# Mutating a minibinder against a WYL domain-containing protein

The target is a WYL domain-containing protein from Gammaproteobacteria, possibly a single domain of it: GFSEVFYQSLTDPEGGERMLSPHALVHDGNRWHVRAYCHKRKAFRDFSLTRIKCCKYVGQDRDRADEDYAWNTMVNVVLTPHPGLTPAQRKLIENDFLMEGGEMHVECRRALLLYLLFQLNLNEDQADQRPEVIQLALKNRDEIKDLIQY

The starting design is a minibinder of 84 residues: MKLLKILKEIFSDEEVKEFIKLLEKLAEKMSKEKSDGFVAELDSDDLIKFLQYIQKVQQYFEKKGGESPKDFYDFLSFLIQLLR

Co-folded model of the target and the binder:
């Protein structure tokens, strides 16, 4: 099915009506979102639950989950200990994360990539931050930075 | 519990039962966590019902003005993980 909601955002705080066909519930570690096809924008987007006002069932819609390209596309995120760590410190981080060969690979849905990077404090170009604060580094940042959907 | 009393003011006994069944479906569909979050894939009808329940709780707190729905969202996260 699909629903009519009233949705407010930082870019449109007065809000407006949206017609949504949801397919997943997401908790990003801090906030709840619903992943839905937005009929107005003809695109899949995340909608914060706290910003949804009024939710009226409108009618039937097909299952949209398989049509969500970013949801169904897996991205390989390659993490290493921060290169500024000493060899002894690097080994501690490798053990903490159970890394193999000095790195770890995390498969992530493209649609959730930004959330993962935020949780790891790797969402911005701050690779030169102090290694005792940001203990991990994104090895393949150049490969995946253009895959992030804001 | 104060939150439970609030929920019983918003929902009928039947609605509470339906909401619990919906939370059980969410817990079954939860994906393996890669971080502090989680993912649950459900059909659109179940998600719309979930949103409707969430919106009713939000309306209650907006009308009262004195309490934040934060405790509700925290309880929801805890309950779903407990039901898993």
């Amino acid at each position: 099915g699909f629903s009519e909601v009233f949705y407010q955002s930082l870019t449109d705080p007065e809000g407006g009506e949206r017609m949504l066909s949801p397919h997943a519930l997401v908790h990003d570690g801090n906030r709840w979102h619903v992943r839905a096809y937005c009929h107005k924008r003809k695109a899949f987007r995340d909608f914060s639950l706290t910003r949804i006002k009024c939710c009226k069932y409108v009618g039937q819609d097909r299952d949209r989950a398989d049509e969500d390209y970013a949801w169904n596309t897996m991205v390989n995120v390659v993490l290493t200990p921060h290169p500024g760590l000493t060899p002894a410190q690097r080994k501690l981080i490798e053990n903490d994360f159970l890394m193999e060969g000095g790195e770890m690979h995390v498969e992530c849905r493209r649609a959730l990539l930004l959330y993962l990077l935020f949780q790891l404090n790797l969402n911005e170009d701050q690779a030169d931050q102090r290694p005792e604060v940001i203990q991990l580094a994104l090895k393949n940042r150049d490969e995946i930075k253009d895959l992030i959907q804001y | 519990m104060k939150l439970l009393k609030i929920l019983k003011e918003i929902f009928s006994d039947e609605e509470v039962k339906e909401f619990i069944k919906l939370l059980e479906k969410l817990a079954e569909k939860m994906s393996k966590e890669k971080s502090d979050g989680f993912v649950a894939e459900l059909d659109s009808d179940d998600l719309i019902k979930f949103l409707q329940y969430i919106q009713k709780v939000q309306q209650y707190f907006e009308k009262k003005g004195g309490e934040s729905p934060k405790d509700f969202y925290d309880f929801l996260s805890f309950l779903i993980q407990l039901l898993r």

The site on the target includes a strand running from Pro22 to His27, the neighbouring Trp32 and Val34, and the stretch from Leu49 to Tyr57, with the N-terminus, Trp71 and Arg109 also within reach. The binder presents its second strand and its third and fourth helices to this surface. All structures and outcomes described here are computed, not measured. Each design is made from, and compared with, the best so far, called the working design.

## The paired strands and the helices beside them

The first design combines p.Phe50Met and p.Tyr73Thr. Binder Phe50, in the third helix, rests against target Leu25, while Tyr73, in the fourth, lies against target Trp32, Leu49 and Thr50. Under this variant, interaction with the target is predicted to be essentially unaffected. Met50 finds no lasting contact and Thr73 only grazes the target, which suggests that neither ring is indispensable, although a new salt bridge from binder Glu33 to target Arg109 may offset their loss. The starting design is retained.

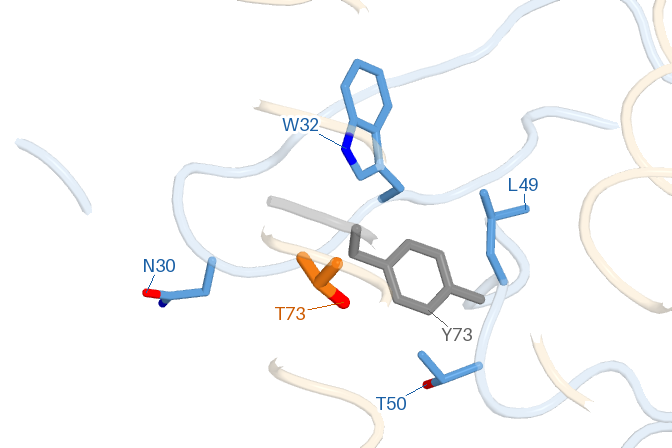
The p.Tyr73Thr mutation near target Asn30, Trp32, Leu49 and Thr50, with the old side chain in gray, the new one in orange and target residues in blue. Dashes in these pictures mark polar contacts in a single prediction; a bond that most other predictions lack is treated as absent in the text.

The mutations p.Phe38Tyr and p.Ala40Glu fall in the binder's second strand. Phe38 and Ala40 form backbone hydrogen bonds with target His27 and Leu25, respectively, and the Phe38 ring touches His27 and Trp32. Introduce both, and the predicted result is a decline in binding. The binder shifts, and neither new residue keeps a stable contact. More polar side chains may disturb the strand pairing beside a hydrophobic patch, but their effects cannot be separated. The pair is dropped.

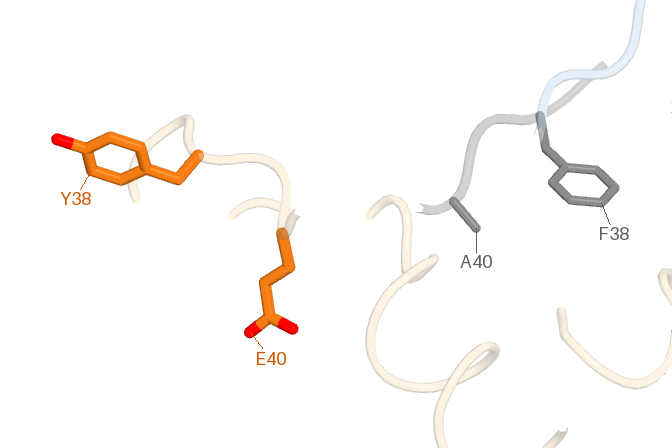
The p.Phe38Tyr and p.Ala40Glu mutations, with the old binder laid onto the new pose and no target residue close enough to draw.

Consider p.Leu47Tyr with p.Ile48Tyr, in the third helix, where Leu47 covers target Pro22, His23 and Ala24, and Ile48 meets Gly1, Phe2, Ser3, Pro22 and Tyr57. Together they are predicted to weaken binding severely. No reliable binding arrangement emerges, so new contacts cannot be assigned. Two bulky rings probably exceed the space that the aliphatic side chains occupy, and the pair is discarded.

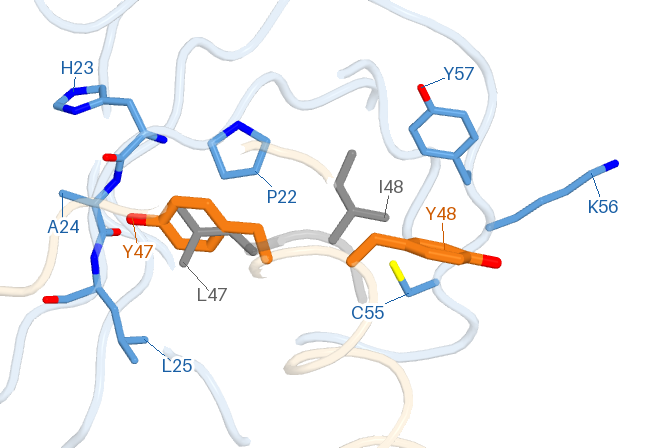
The p.Leu47Tyr and p.Ile48Tyr mutations, shown with target Pro22 to Leu25 and Cys55 to Tyr57.

In the binder's second strand, Gly37 only brushes target His27, Asp28, Gly29 and Gln119. Compared with the working design, p.Gly37Ala is predicted to enhance affinity. Ala37 itself makes only faint contact, with target His27 and Leu112, but binder Met30 now reaches target Trp32 and Glu33 pairs with Arg109, while Phe38 loses its side-chain contacts. Alanine restricts the backbone more than glycine does, so the benefit may lie in steadying this segment. The mutation is carried forward.

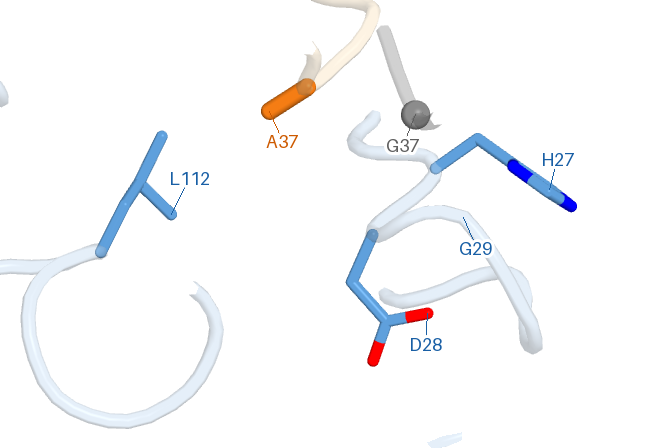
The p.Gly37Ala mutation beside target His27, Asp28, Gly29 and Leu112.

The next design pairs p.Phe38Leu with p.Gln58Asn. Binder Phe38 now holds only its backbone bond to target His27, while Gln58, in the third helix, touches target Thr50 and bonds to the Ile52 backbone. Under this variant, interaction is predicted to be favoured. Leu38 keeps the strand pairing and adds side-chain contact with His27. Asn58 bonds to the backbones of both Leu49 and Ile52 and touches Thr50 and Lys53, while binder Phe50 and Ile54 gain contact with target Leu49. Smaller side chains may allow a closer fit, though neither mutation can be credited alone. Both join p.Gly37Ala in the working design.

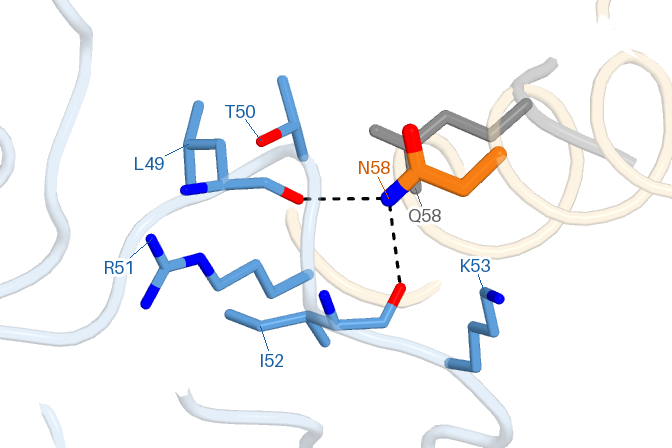
The p.Gln58Asn mutation against target Leu49 to Lys53.

## The third helix and the charged contacts

Binder Gln55 lies along target Ile52 to Cys55 and hydrogen-bonds to the Cys54 backbone. Introduce p.Gln55Glu, and the expected result is no real shift in binding. The similarly shaped glutamate keeps all these contacts, and its charge brings no evident benefit despite the nearby target Lys53. Gln55 stays.

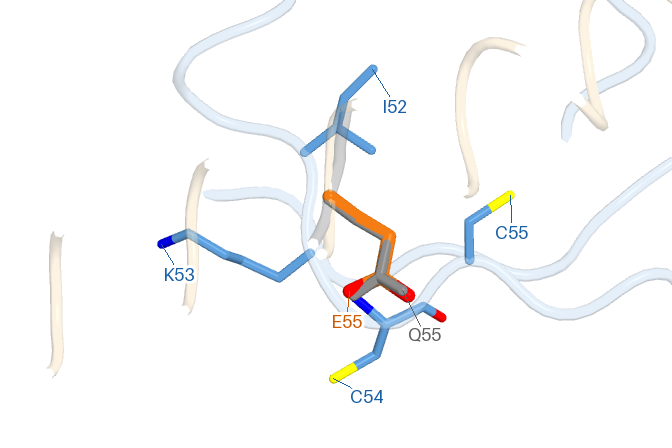
The p.Gln55Glu mutation alongside target Ile52, Lys53, Cys54 and Cys55.

Consider p.Glu41Lys, which reverses the charge of a binder strand residue that forms a salt bridge with target Arg109 and both touches and hydrogen-bonds to Trp71. In the prediction, it leaves binding much as it was. Lys41 loses those interactions and places a positive charge near Arg109, and the backbone bond from binder Leu42 to target His23 also disappears. The contacts do not explain this tolerance. Glu41 is kept.

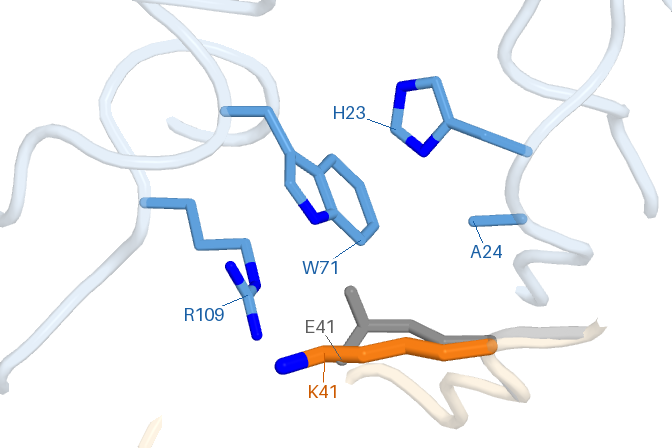
The p.Glu41Lys mutation near target His23, Ala24, Trp71 and Arg109.

Binder Ile54, in the third helix, contacts target Leu49. Relative to the working design, p.Ile54Val is predicted to preserve affinity. Valine still reaches Leu49, so the extra carbon of isoleucine appears to matter little. The working design is unchanged.

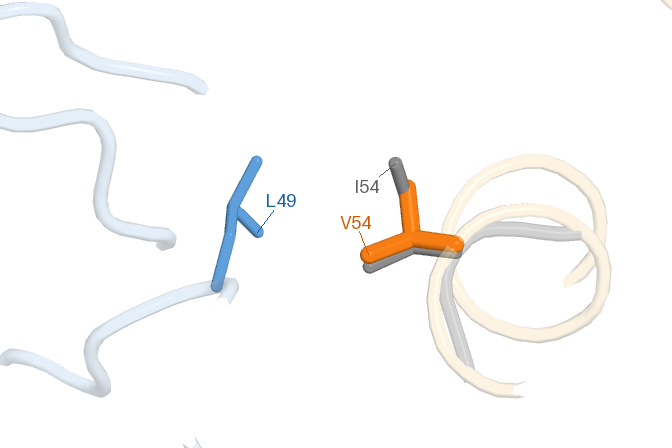
The p.Ile54Val mutation next to target Leu49.

Farther along that helix, Glu62 forms a salt bridge with target Lys53. Under p.Glu62Asn, the modelled interaction is about as favourable as before. Asn62 touches Lys53 without the charge pairing, suggesting that the bridge contributes little, as is common where water competes for charged groups. The mutation is not adopted.

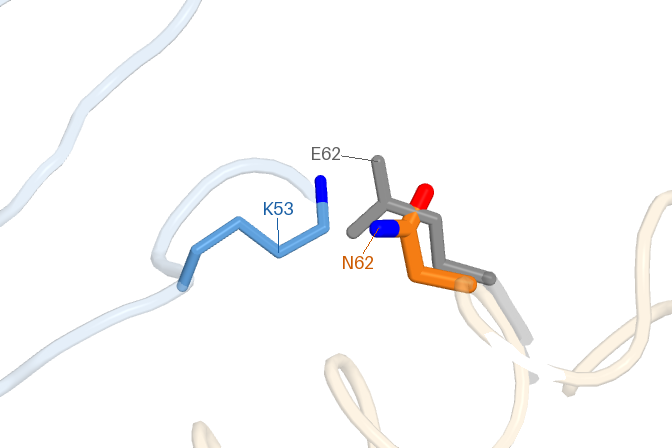
The p.Glu62Asn mutation facing target Lys53.

## The strand and its surroundings

One design joins p.Ala37Ile to p.Ser77Asp. Binder Ala37 lightly touches target His27 and Leu112, and Ser77, in the fourth helix, hydrogen-bonds to target Trp32. Introduce the pair, and predicted binding falls. Ile37 gains contacts with target Leu112, Tyr115 and Leu116, and Asp77 keeps the bond to Trp32, but binder Val39 loses target Val26 and Leu42 loses its backbone bond to His23. The larger residue may displace the strand, or the new charge may be poorly accommodated. Neither mutation is kept.

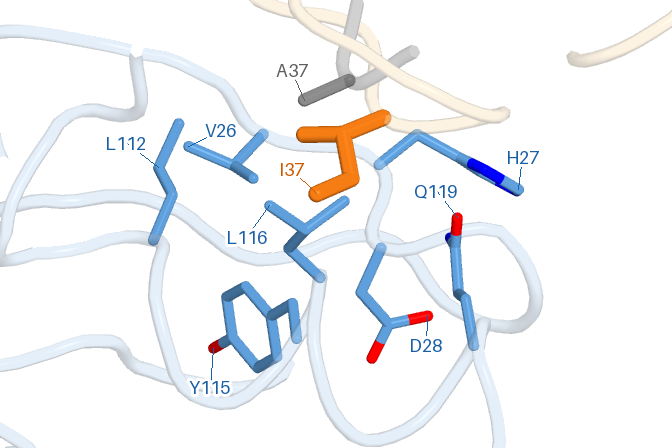
The p.Ala37Ile mutation among target Val26 to Asp28, Leu112, Tyr115, Leu116 and Gln119.

Consider p.Leu42His, at a binder strand position that pairs with the backbone of target His23. It is expected to make little difference to binding. His42 forms the same bond, consistent with a contact that relies on the main chain more than the side chain. Leu42 remains.

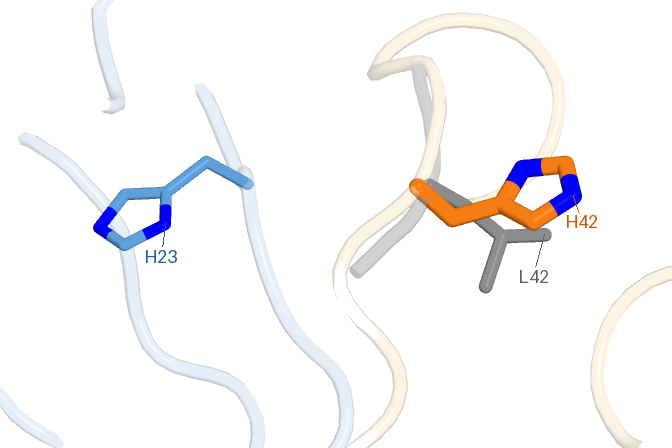
The p.Leu42His mutation opposite target His23.

Binder Leu47 sits over target Pro22, His23 and Ala24. Compared with the working design, p.Leu47Ile is predicted to maintain affinity. Ile47 touches the same residues, so this spot seems to accept different branching at equal size, in contrast to the earlier double tyrosine design. The mutation is not carried forward.

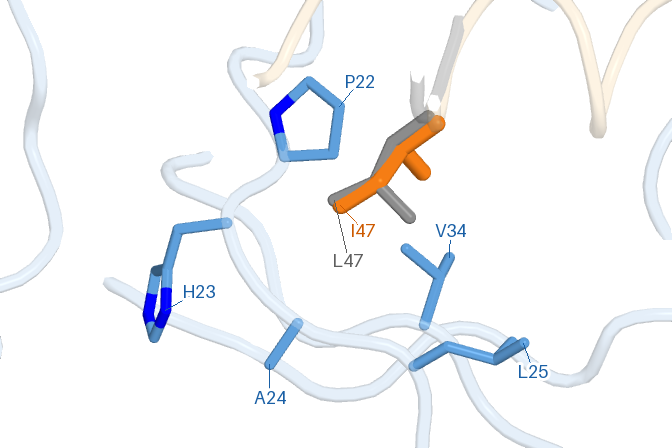
The p.Leu47Ile mutation near target Pro22 to Leu25 and Val34.

The mutations p.Leu26Trp and p.Lys34His precede the binder's second strand. Leu26, in the second helix, contacts target Leu25, while the loop residue Lys34 skims target Val106 and Glu107. Under this variant, interaction is predicted to be disfavoured. Trp26 still meets Leu25 and His34 reaches target Leu116, but binder Ser35, Leu38 and Val39 lose contact with target Cys108, His27 and Val26, respectively. Either ring could be nudging the loop and strand out of place. Both are set aside.

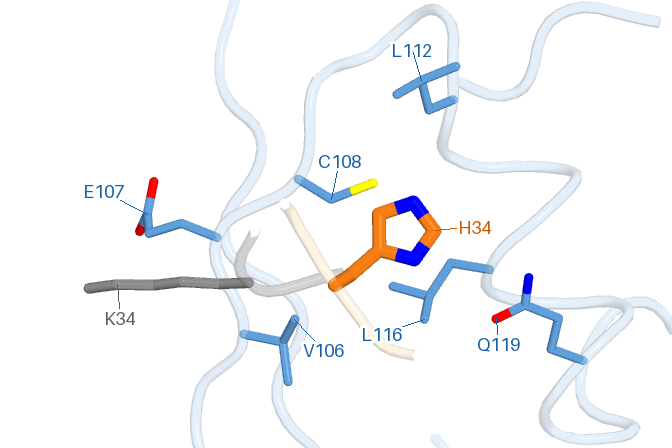
The p.Lys34His mutation near target Val106 to Cys108, Leu112, Leu116 and Gln119.

Binder Ala40 pairs with target Leu25 through its backbone. Introduce p.Ala40Ile, and the prediction shows no appreciable change in binding. Ile40 keeps the bond and adds hydrophobic contact with target Leu25 and Trp32, but binder Met30 loses Trp32 and Val39 loses Val26. The mutation may simply trade one contact for another, and Ala40 is retained.

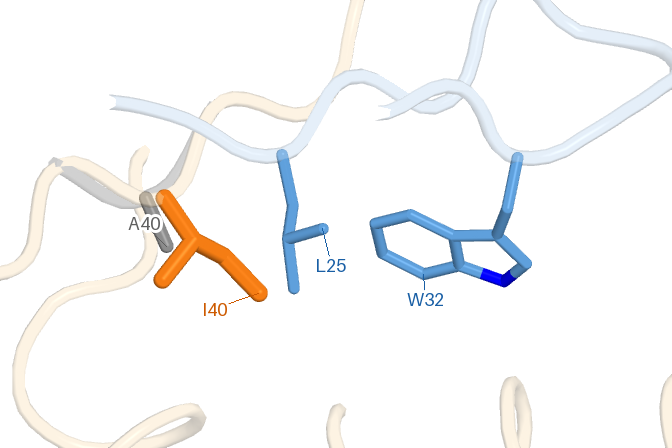
The p.Ala40Ile mutation beside target Leu25 and Trp32.

## The third and fourth helices

Consider p.Asp45Tyr, early in the third helix, where Asp45 hydrogen-bonds to the backbone of target Gly1. It is predicted to leave binding about the same. Tyr45 gives up that bond and leans on target Tyr57, apparently an even exchange. The working design keeps Asp45.

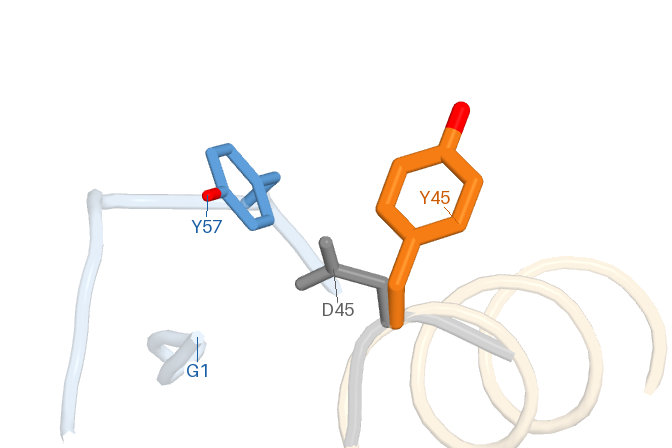
The p.Asp45Tyr mutation with target Gly1 and Tyr57.

In the same helix, p.Phe50Tyr is combined with p.Asn58Tyr. Phe50 contacts target Leu25 and Leu49, while Asn58 bonds to the Leu49 and Ile52 backbones and touches Thr50 and Lys53. Against the working design, the pair is predicted to reduce affinity. Tyr50 retains only Leu25 and Tyr58 only Lys53, and binder Ile54 loses target Leu49. Loss of the hydrogen bonds to the backbone is a plausible cause, although a hydroxyl placed beside the leucines may also be costly. The pair is not kept.

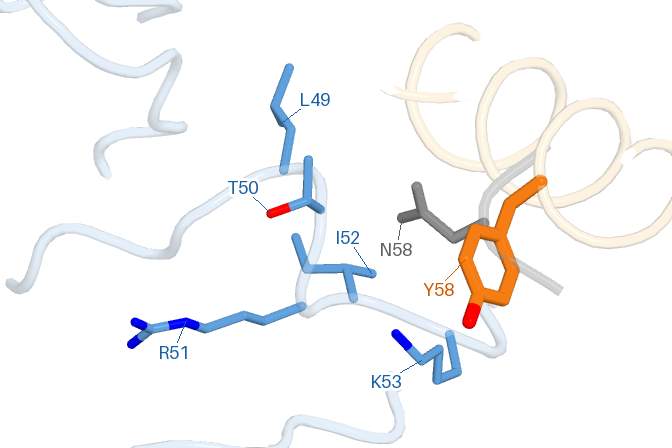
The p.Asn58Tyr mutation beside target Leu49 to Lys53.

Binder Leu76, in the fourth helix, makes only marginal contact with target Trp32. Under p.Leu76Phe, interaction is expected to be largely unchanged. Phe76 settles against Trp32, but binder Ile80 loses its contact with that residue, so the gain and loss may cancel. Leu76 stays.

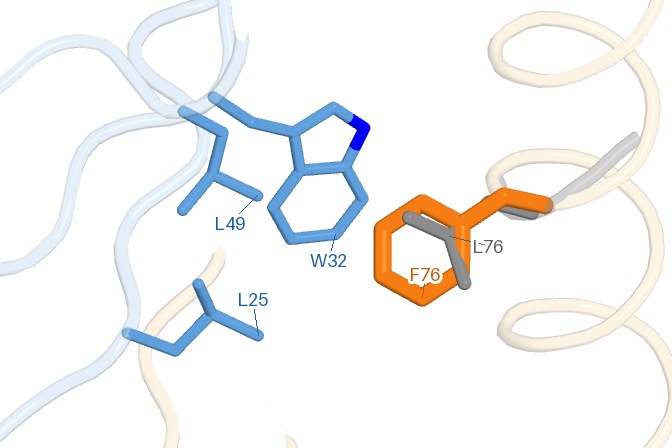
The p.Leu76Phe mutation near target Leu25, Trp32 and Leu49.

Binder Gln52 touches target Cys55 and hydrogen-bonds to its backbone. Introduce p.Gln52Trp, and modelled binding holds roughly steady. Trp52 keeps the contact without the bond, suggesting that this position has room for bulk but gains nothing from it. The mutation is not adopted.

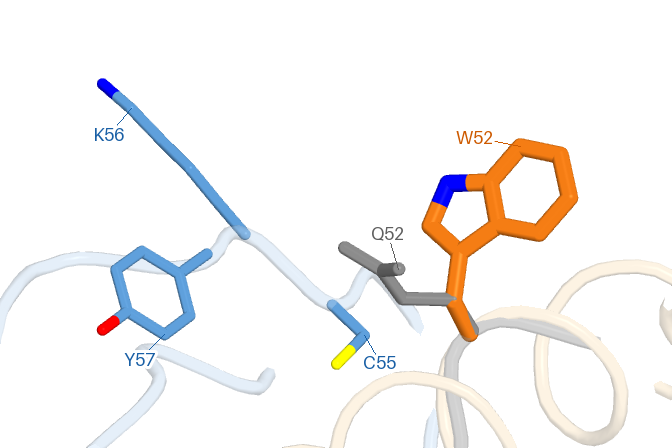
The p.Gln52Trp mutation near target Cys55, Lys56 and Tyr57.

Consider p.Glu41Ala with p.Tyr73Gly. In the binder's strand, Glu41 engages target Trp71 and Arg109, and in the fourth helix, Tyr73 contacts target Leu49 and Thr50. The pair is predicted to worsen binding. Ala41 only brushes target His23 and Ala24, while Gly73 is left with a backbone hydrogen bond to Trp32. Since Lys41 and Thr73 are each tolerated in earlier designs, lost contacts alone are an incomplete explanation. Glycine may destabilize the helix, or the two truncations may add up. Neither is kept.

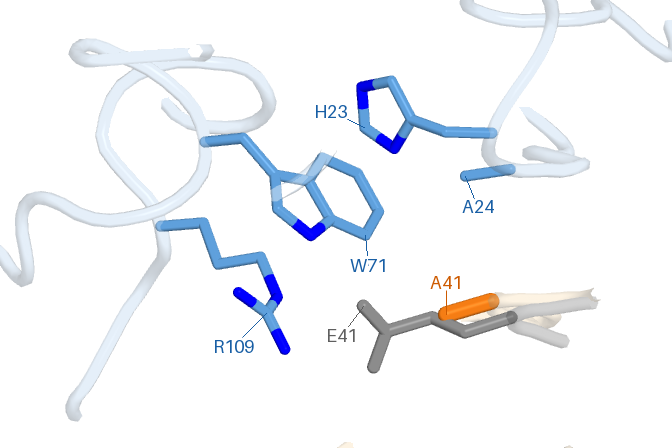
The p.Glu41Ala mutation near target His23, Ala24, Trp71 and Arg109.

## The interface as a whole

The best design carries p.Gly37Ala, p.Phe38Leu and p.Gln58Asn. It is predicted to bind far better than the starting design, and its interface is modelled with confidence.

Its sequence is: MKLLKILKEIFSDEEVKEFIKLLEKLAEKMSKEKSDALVAELDSDDLIKFLQYIQKVNQYFEKKGGESPKDFYDFLSFLIQLLR

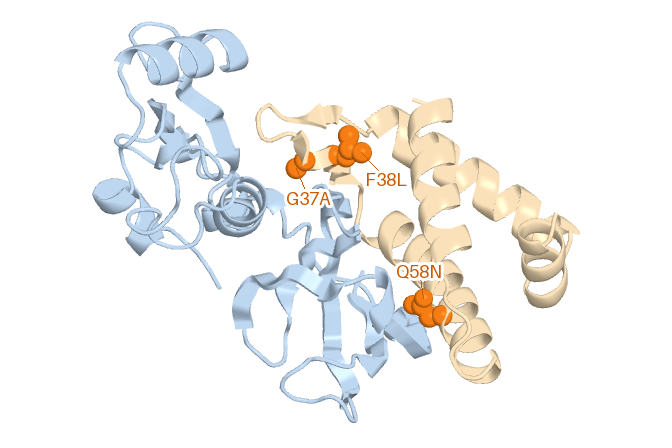
The final complex, with the target in pale blue, the binder in pale orange and the side chains that differ from the start as orange spheres.

The predictions favour a binder whose strand pairs, through positions 38, 40 and 42, with the backbones of target His27, Leu25 and His23. Alanine is preferred to glycine at binder position 37, the only gain traced to a single mutation. Leucine at 38 is favoured together with asparagine at 58, whose short polar side chain bonds to the backbones of target Leu49 and Ile52.

Beside the strand, the favoured design sets medium-sized aliphatic residues at binder positions 47 and 48 against the surface around target Pro22, and hydrophobic residues at 50, 51 and 54 against target Leu25, Val34, Leu49 and Ile52. Binder positions 41, 45, 52, 55 and 62 each tolerate a change in chemistry, and neither the salt bridge at 41 nor that at 62 appears essential.

The combination most strongly disfavoured is tyrosine at both 47 and 48. The predictions also argue against Tyr38 with Glu40, Ile37 with Asp77, Trp26 with His34, Tyr50 with Tyr58, and Ala41 with Gly73, each as a pair. Overall, they favour compact side chains that preserve the hydrogen bonds to the target's backbone, and none of the designs gains from adding a large ring.